The target is an orphan protein from Shewanella.

Target sequence: MLMTPEFATQITRKLMPDEELIAAVLNRPRGIFTCNILSLAEFHYFIQGTRQSLPSVNFSLLEQWLRETIGDRFLADQIAEIEAQDVCFIDKCKLTIPVVESRLLEAYSILELEKQD

Starting nanobody (both chains are numbered sequentially): QVQLQESGGGLVQPGGSLRLSCAASGTDSSGYYMGWYRQAPGKERELVASIFMVGSARYAESVEGRFTISRDNVKNTLYLQMNSLKPEDTAMYYCRDYESRSWGQGTQVTVSS

A model of the two together, with the target as the first chain:
Amino acid sequence: MLMTPEFATQITRKLMPDEELIAAVLNRPRGIFTCNILSLAEFHYFIQGTRQSLPSVNFSLLEQWLRETIGDRFLADQIAEIEAQDVCFIDKCKLTIPVVESRLLEAYSILELEKQD
Amino acid sequence: QVQLQESGGGLVQPGGSLRLSCAASGTDSSGYYMGWYRQAPGKERELVASIFMVGSARYAESVEGRFTISRDNVKNTLYLQMNSLKPEDTAMYYCRDYESRSWGQGTQVTVSS
């Protein structure tokens, strides 16, 4: 399935504040902080965590956000498949990272072929 | 808004090395996916390398093994280490932040004896 430049632009866009995905980070040792995710690329960074923080996100809300807000039905279906697996949350995150990264690279490759001003 | 400022270009002999820098400033957002492009006179701008804030880097076939893209997220700075430079690497080099679709003004690299 070839992605159009318009679709690639859509799924890589910076979102408006009312389009955010609400998630959280679990900071050792201090606690839980909410965070607002405003792009698919930001989500890719978020879901990888850091040495001091663990990501936390509701996969049903993630799927809905991908499908309805980002507007990527294909990516949303892949996340639904990951959610349905009988694995722990951390393993779901590990499965999600390459899927999102691959989708972002597909989009960026399309946009790189178009001359940008 | 994101502002991008390239530096580190110059004149260098074939086989030499340069390190380009791109300082990003401005908004509270950014830099999740960034890249270096180049444009030689009379040619289209082409991707040289790109990198996620956390994750893998990608390289054009013509520079793989010779160039290394990297970033310092504390300084909010993108780098391009260019080794084994060839005359065909001569071009204006541009930094890009993909999310904001911003470009820098460019820094000239000239490889000439």
């Amino acid at each position: 399935m070839l992605m159009t430049p318009e679709f690639a632009t859509q799924i890589t866009r910076k979102l408006m504040p009312d389009e955010e995905l609400i998630a959280a980070v679990l900071n050792r040792p201090r606690g839980i902080f909410t965070c607002n995710i405003l792009s698919l690329a930001e989500f890719h960074y978020f879901i990888q965590g850091t040495r001091q923080s663990l990501p936390s996100v509701n996969f049903s809300l993630l799927e809905q956000w991908l499908r309805e807000t980002i507007g990527d039905r294909f990516l949303a279906d892949q996340i639904a498949e990951i959610e349905a697996q009988d694995v722990c949350f951390i393993d779901k995150c590990k499965l999600t990272i390459p899927v999102v990264e691959s989708r972002l690279l597909e989009a960026y490759s399309i946009l790189e072929l178009e001359k940008q001003d | 808004q994101v502002q991008l400022q390239e530096s580190g270009g110059g004149l260098v002999q074939p086989g030499g090395s340069l390190r380009l820098s791109c300082a990003a400033s401005g908004t509270d957002s950014s830099g999740y996916y960034m890249g270096w492009y180049r444009q030689a006179p009379g040619k289209e701008r082409e991707l040289v390398a790109s990198i996620f804030m956390v994750g893998s880097a990608r390289y054009a076939e013509s520079v793989e093994g010779r160039f290394t893209i990297s970033r310092d997220n504390v300084k909010n700075t993108l780098y391009l280490q260019m080794n084994s430079l060839k005359p065909e690497d001569t071009a204006m080099y541009y930094c890009r932040d993909y999310e904001s679709r911003s470009w820098g003004q460019g820094t000239q690299v000239t490889v000439s004896s």

All structures and binding outcomes here are computational predictions, and none has been measured.

## Trial 1: M53Y and S56T

In complex with the target, the M53Y/S56T variant was predicted to have reduced affinity. In the binder's CDR2, Tyr53 lay against target Tyr45 as methionine had, so the ring gained no new partner. Thr56 lost the hydrogen bond that serine had made to target Glu101, and binder Glu99 left target Lys14. These uncompensated losses may explain the decline. The starting design remained the running best.

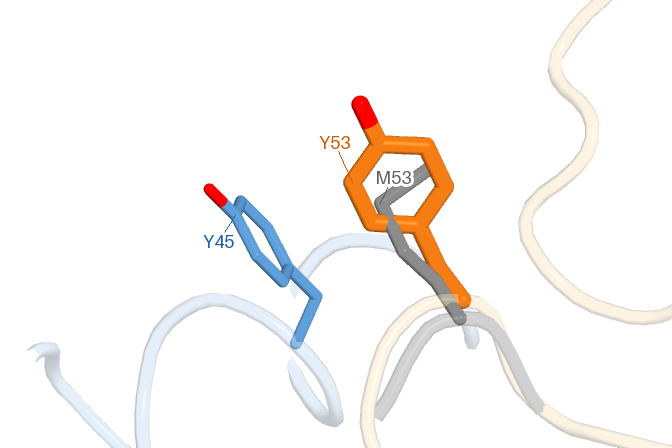
M53Y beside target Tyr45, with the old side chain gray, the new one orange and target residues blue. In every panel, a dashed line is a polar contact in that particular model; the text counts only contacts that most of the models share.

## Trial 2: S50Y and R58Y

With S50Y and R58Y, predicted binding was greatly diminished. In CDR2, Ser50 had only grazed target Glu112, while Arg58 had rested on target Leu105. The variant could not be placed reliably on the target. Two bulky rings may have crowded this surface, but neither was tested alone, and both were dropped.

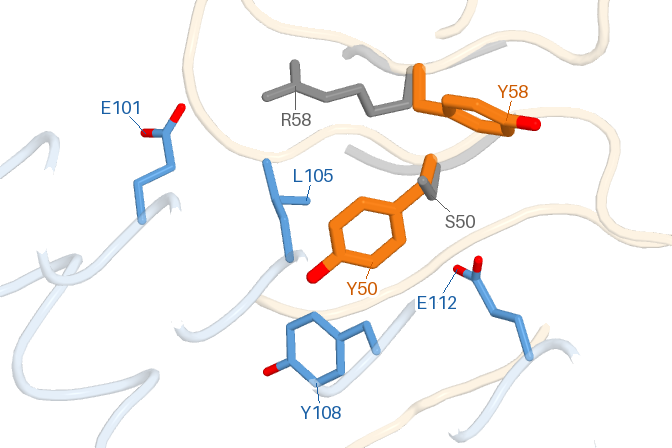
S50Y and R58Y overlaid on the earlier pose, with target Glu101, Leu105, Tyr108 and Glu112.

## Trial 3: M53Y and E99D

For M53Y with E99D, the direction of predicted binding was downward. Binder Tyr53 again met only target Tyr45. In CDR3, Glu99 had leaned on target Lys14 and hydrogen-bonded to target Ser39; aspartate, one methylene shorter, did neither and just brushed target Ala41 and Tyr108. Reach probably mattered in this pose. Neither edit was kept.

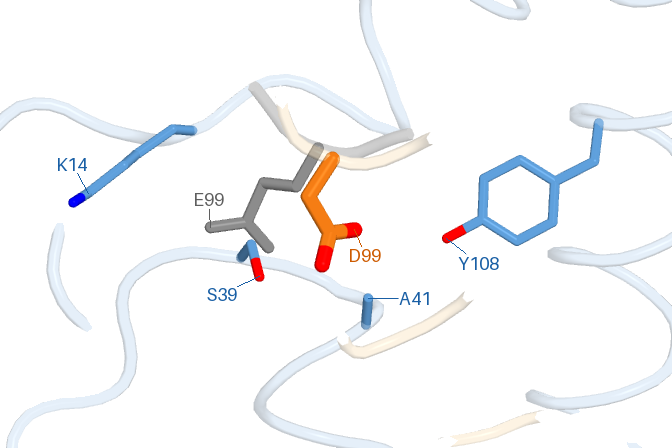
E99D among target Lys14, Ser39, Ala41 and Tyr108.

## Trial 4: Y32W and E99D

The Y32W/E99D variant's modelled affinity was lower than that of the running best. In CDR1, Trp32 covered the same target residues as tyrosine: Ala41, Glu42 and Tyr45. Binder Asp99 again gave up target Lys14 and Ser39. A new salt bridge between binder Asp28 and target Lys14 was apparently too little compensation, and the pair was discarded.

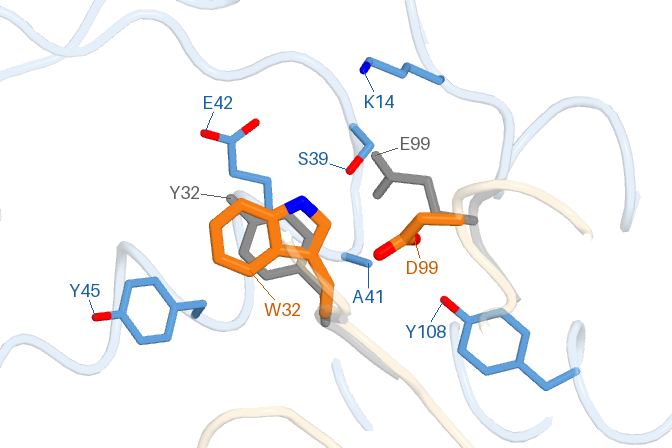
Y32W and E99D with target Lys14, Ser39, Ala41, Glu42, Tyr45 and Tyr108.

## Trial 5: Y32W and S56T

The model suggested that Y32W with S56T left affinity lower than before. Binder Trp32 kept the same partners, and the salt bridge from binder Asp28 to target Lys14 reappeared, but binder Thr56 lost the bond to target Glu101. The larger ring brought no evident benefit in either pairing. The starting design stayed in place.

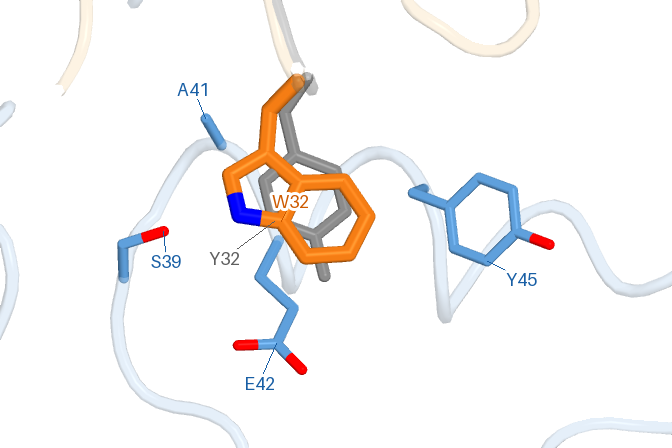
Y32W with target Ser39, Ala41, Glu42 and Tyr45.

## Trial 6: S29Y and F52I

S29Y with F52I was predicted to be a strongly affinity-reducing change. Ser29 in CDR1 had no lasting contact, whereas Phe52 in CDR2 had nestled among target His44, Glu101, Leu104, Leu105 and Tyr108. No dependable pose emerged. Isoleucine is hydrophobic but lacks a broad, flat face, making the lost ring the likelier cause, though this was not isolated. Both edits were dropped.

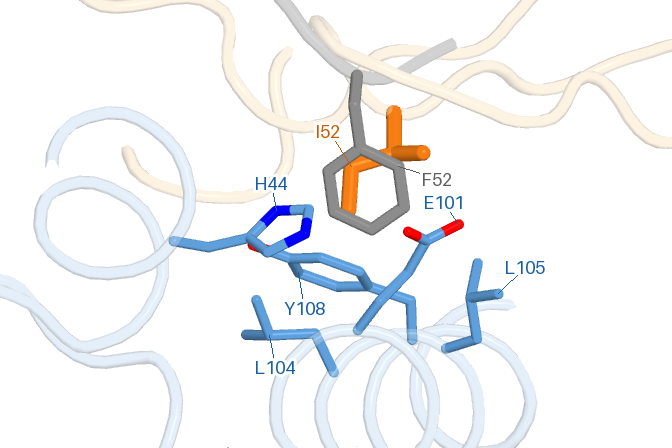
F52I with target His44, Glu101, Leu104, Leu105 and Tyr108.

## Trial 7: M53Y and V54T

With M53Y and V54T, predicted binding was enhanced. Binder Met53 had touched only target Tyr45; Tyr53 now lay against both His44 and Tyr45 of the target, hydrogen-bonding to His44 and to the Tyr45 backbone. Binder Val54 had contacted target Tyr45 and Gln48, with a backbone hydrogen bond to the latter, whereas Thr54 only skimmed target His44.

The rest of the interface shifted too. Target Glu112 gained packing from binder Tyr33, a hydrogen bond from binder Ser50 and another, to its backbone, from framework Tyr37. In exchange, binder Tyr33, Phe52 and Ser56 let go of target Leu105, Leu104 and Glu101, respectively. Tyr53 had not made its hydrogen bonds beside Val54, so the two edits plausibly worked together. This variant became the running best.

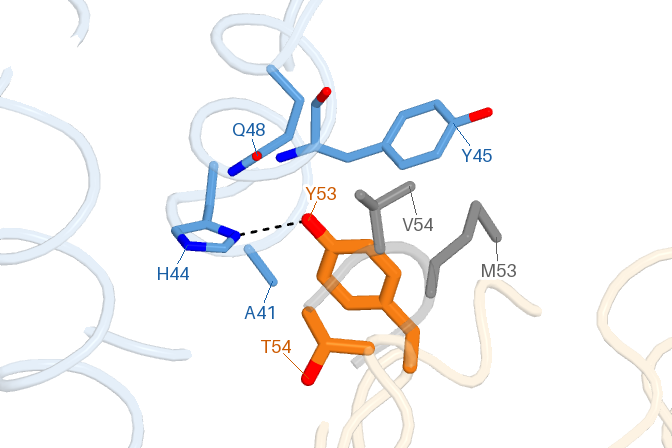
M53Y and V54T with target Ala41, His44, Tyr45 and Gln48.

## Trial 8: D28S and R58G

For D28S with R58G, predicted binding went sharply downward. In the running best, the backbone of binder Asp28 hydrogen-bonded to target Lys14, and binder Arg58 formed a salt bridge with target Glu112. The variant's position was uncertain. Serine could in principle keep a backbone bond, but glycine cannot replace a charged side chain, which suggests that losing arginine contributed. Neither edit was kept.

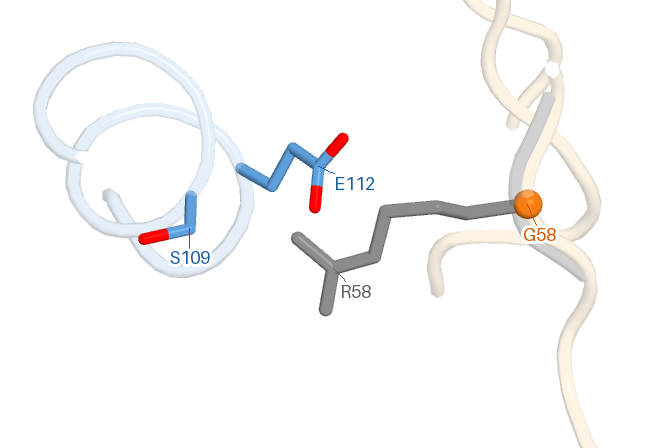
R58G overlaid on the earlier pose, with target Ser109 and Glu112.

## Trial 9: Y33G and Y53G

The Y33G/Y53G variant's computed affinity was far lower than that of the running best. Tyr33 in CDR1 had lain against target Tyr108 and Glu112, hydrogen-bonding to the latter, while binder Tyr53 had held target His44 and Tyr45. Glycine removed both rings and both hydroxyls, probably explaining why no convincing complex was found. The tyrosines stayed.

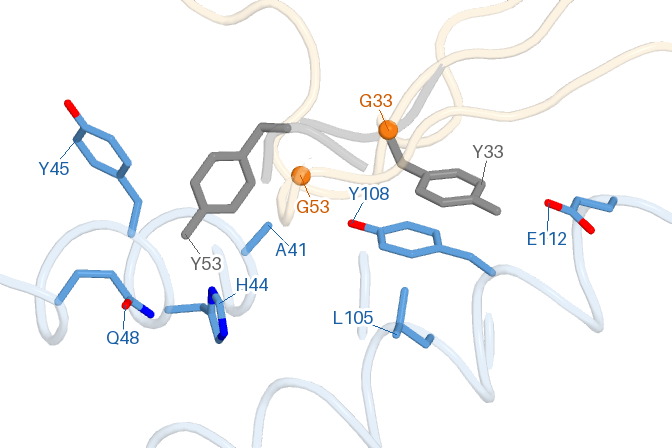
Y33G and Y53G overlaid on the earlier pose, with target His44, Tyr45, Tyr108 and Glu112.

## Trial 10: S29F and T54V

The model suggested that S29F with T54V left affinity much lower than before. Binder Phe29, like serine, found no steady partner. Binder Val54 returned to target Tyr45 from threonine's light touch on His44, and the starting contacts with target Glu101, Leu104 and Leu105 came back. The three contacts with target Glu112 gained in trial 7 disappeared. Thr54 may therefore matter through the pose it permits, although an effect of Phe29 could not be excluded. The running best was unchanged.

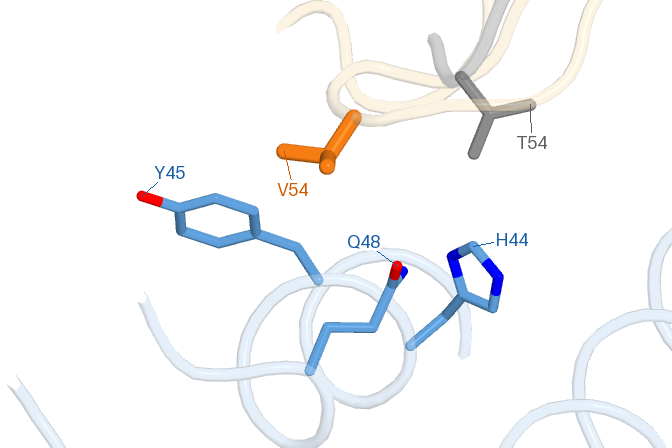
T54V with target His44, Tyr45 and Gln48.

## Trial 11: Y33N and F52L

Y33N with F52L was a strongly affinity-reducing change in the prediction. Binder Tyr33 had engaged target Tyr108 and Glu112, and binder Phe52 had sat against target His44, Leu105 and Tyr108. The variant had no trustworthy pose. Asparagine retains polarity and leucine hydrophobicity, but both probably lacked the reach and surface of the rings. They were discarded.

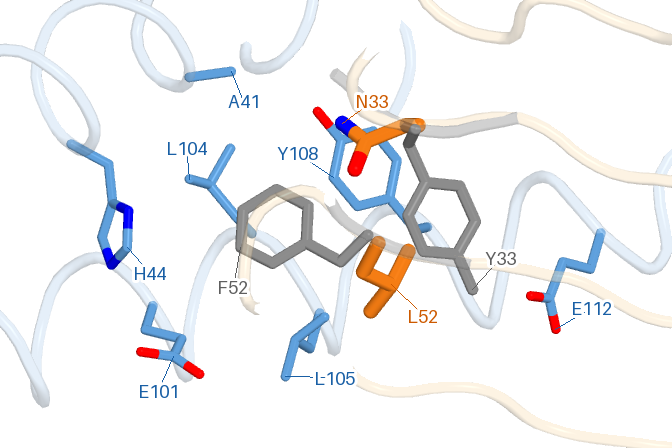
Y33N and F52L overlaid on the earlier pose, with target His44, Leu105, Tyr108 and Glu112.

## Trial 12: Y32V and E99I

With Y32V and E99I, modelled binding was greatly diminished, and the binder could not be located with confidence. Its Tyr32 had spanned target Ala41, Glu42 and Tyr45, and its Glu99 had, in the running best, hydrogen-bonded to target Tyr108. Valine offers much less surface, and isoleucine's side chain cannot accept a hydrogen bond, so either could have contributed. Neither was kept.

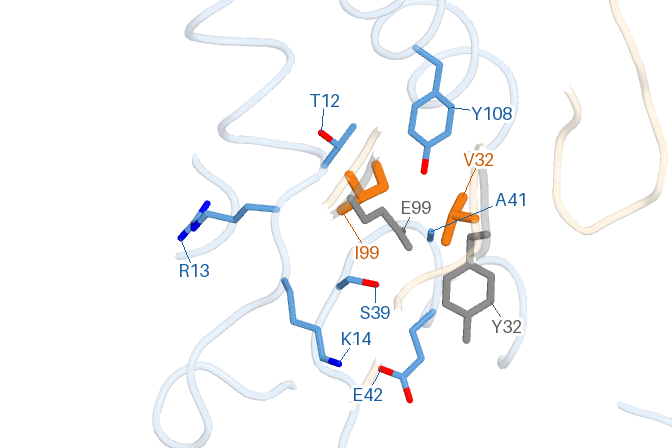
Y32V and E99I overlaid on the earlier pose, with target Lys14, Ala41, Glu42 and Tyr108.

## Trial 13: Y32F and Y53M

For Y32F with Y53M, the predicted direction was steeply downward. Binder Phe32 kept all of tyrosine's packing partners. Binder Met53 touched only target Tyr45, losing target His44 and both hydrogen bonds. As in trial 10, the binder slipped back toward target Leu104 and Leu105, and its Tyr33, Tyr37 and Ser50 lost their gains at target Glu112. This suggested that Thr54 needed Tyr53, though the missing hydroxyl at position 32 may also have counted. Both edits were dropped.

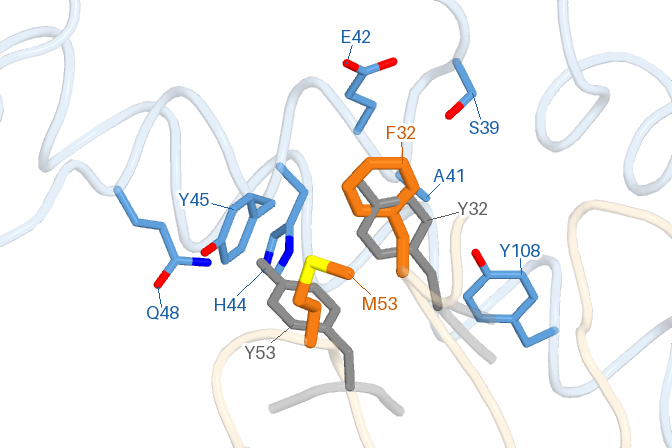
Y32F and Y53M with target Ala41, Glu42, His44 and Tyr45.

## Trial 14: Y32L and Y33F

The Y32L/Y33F variant's expected affinity was far below that of the running best. Binder Leu32 still met target Ala41 and Glu42 but no longer reached Tyr45. Binder Phe33 kept its packing against target Tyr108 and Glu112 but, lacking a hydroxyl, lost the hydrogen bond to Glu112. Each edit removed one specific interaction, and their costs could not be separated. Both tyrosines were retained.

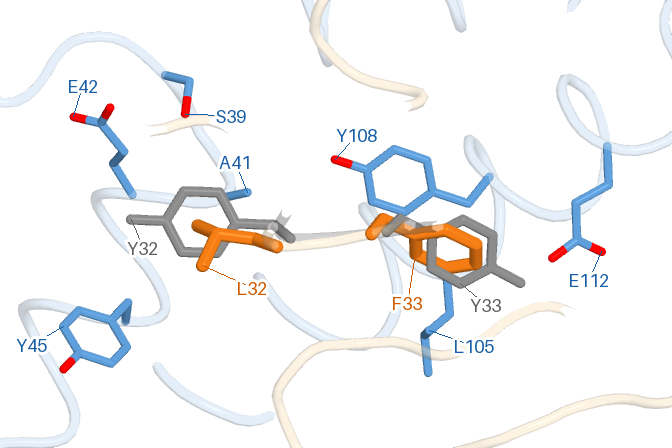
Y32L and Y33F with target Ala41, Glu42, Tyr45, Tyr108 and Glu112.

## Trial 15: Y33L and E99Q

The model suggested that Y33L with E99Q left affinity far lower than before, and it gave no reliable pose. Leucine at binder position 33 could not reproduce tyrosine's hydrogen bond to target Glu112. Glutamine at binder position 99 might still bond to target Tyr108, but an amide is generally a weaker acceptor than a carboxylate. The pair was discarded.

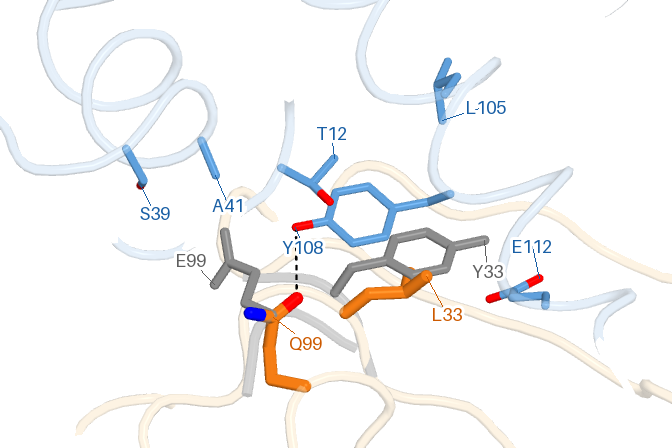
Y33L and E99Q with target Ser39, Ala41, Tyr108 and Glu112.

## Trial 16: Y32H and S50R

Y32H with S50R was computed to be a strongly affinity-reducing change, with the binder's placement unresolved. Histidine put a smaller, more polar ring where binder Tyr32 had covered target Ala41, Glu42 and Tyr45. Binder Ser50 had hydrogen-bonded to target Glu112. Arginine complements that charge but, like tyrosine in trial 2, may have been too large for the space. Neither edit was kept.

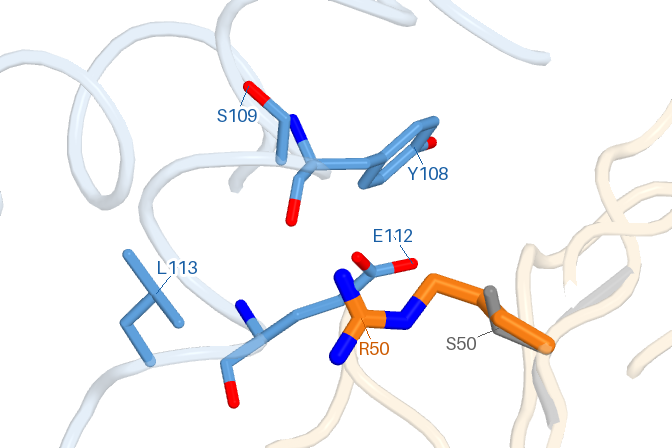
S50R overlaid on the earlier pose, with target Tyr108, Ser109, Glu112 and Leu113.

## Trial 17: Y33T and Y53F

With Y33T and Y53F, predicted binding was much diminished. Binder Thr33 kept target Tyr108 but lost Glu112. Binder Phe53, without tyrosine's hydrogen bonds, moved into the target patch of His44, Glu101, Leu104, Leu105 and Tyr108. Binder Phe52 lost target His44, and binder Tyr32 lost target Tyr45, while binder Arg58 gained a hydrogen bond to target Ser109. Broad packing apparently could not replace well-placed polar bonds. The running best stood.

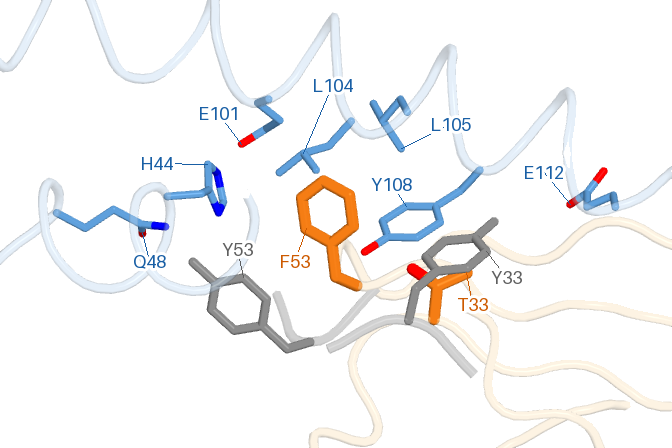
Y33T and Y53F with target His44, Glu101, Leu104, Leu105, Tyr108 and Glu112.

## Trial 18: S56T and E99D

For S56T with E99D, the direction of predicted binding was upward. Binder Ser56 had no steady partner in the running best, and Thr56 lightly touched target Glu101 and Leu105. Binder Asp99 kept glutamate's hydrogen bond to target Tyr108. These small differences do not clearly explain the gain. Both edits had appeared in losing variants earlier, but the hydrogen bonds they broke then, to target Glu101 and Ser39, were already gone. Both were carried forward.

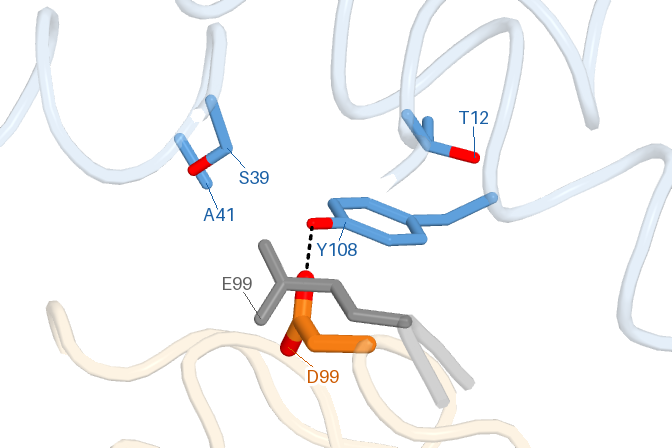
E99D with target Thr12, Ser39, Ala41 and Tyr108.

## What the target wants from a binder

The best design overall carried M53Y, V54T, S56T and E99D. It had a confidently modelled interface and was predicted to bind far better than the start.

Final sequence: QVQLQESGGGLVQPGGSLRLSCAASGTDSSGYYMGWYRQAPGKERELVASIFYTGTARYAESVEGRFTISRDNVKNTLYLQMNSLKPEDTAMYYCRDYDSRSWGQGTQVTVSS

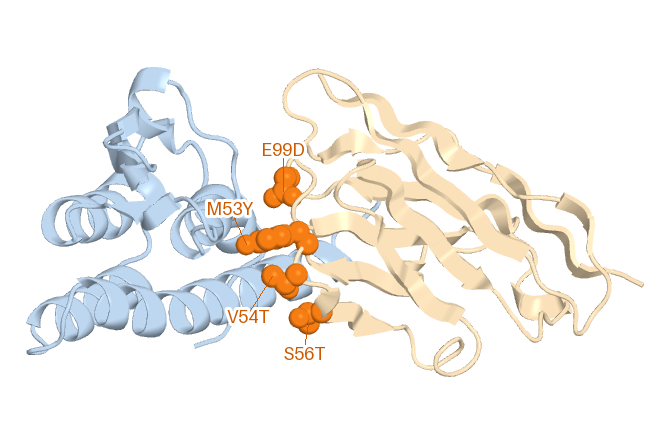
The whole final complex, with the target pale blue, the binder pale orange and the side chains that differ from the start as orange spheres.

The predictions favored aromatic side chains across the target's helices. Binder Tyr32 covered target Ala41, Glu42 and Tyr45; binder Phe52 lay against target His44, Glu101, Leu105 and Tyr108; and binder Tyr98, never edited, met target Tyr108, Leu111 and Glu112. At binder positions 33 and 53, tyrosine supplied both a ring and hydrogen bonds, with Tyr53 favored alongside Thr54.

Target Glu112 was the polar hub, engaged by binder Tyr33, Tyr37, a small Ser50 and a positive Arg58, with framework Leu47 packed against it. Acidic binder side chains suited two other sites: Asp28 paired with target Lys14, and Asp99 bonded to target Tyr108. Framework Arg45 and Trp103 of the binder rested on target Gln116.

Since every edit came with a partner, the cautions rest on pairs. The predictions argued against shrinking the rings at binder positions 32, 33 and 52, removing the hydroxyls at 33 and 53, adding bulk at 50, or giving up the charges at 58 and 99. They favored Thr56 with Asp99 in the pose established by Tyr53 and Thr54, so an edit's value appeared to depend on the design that received it.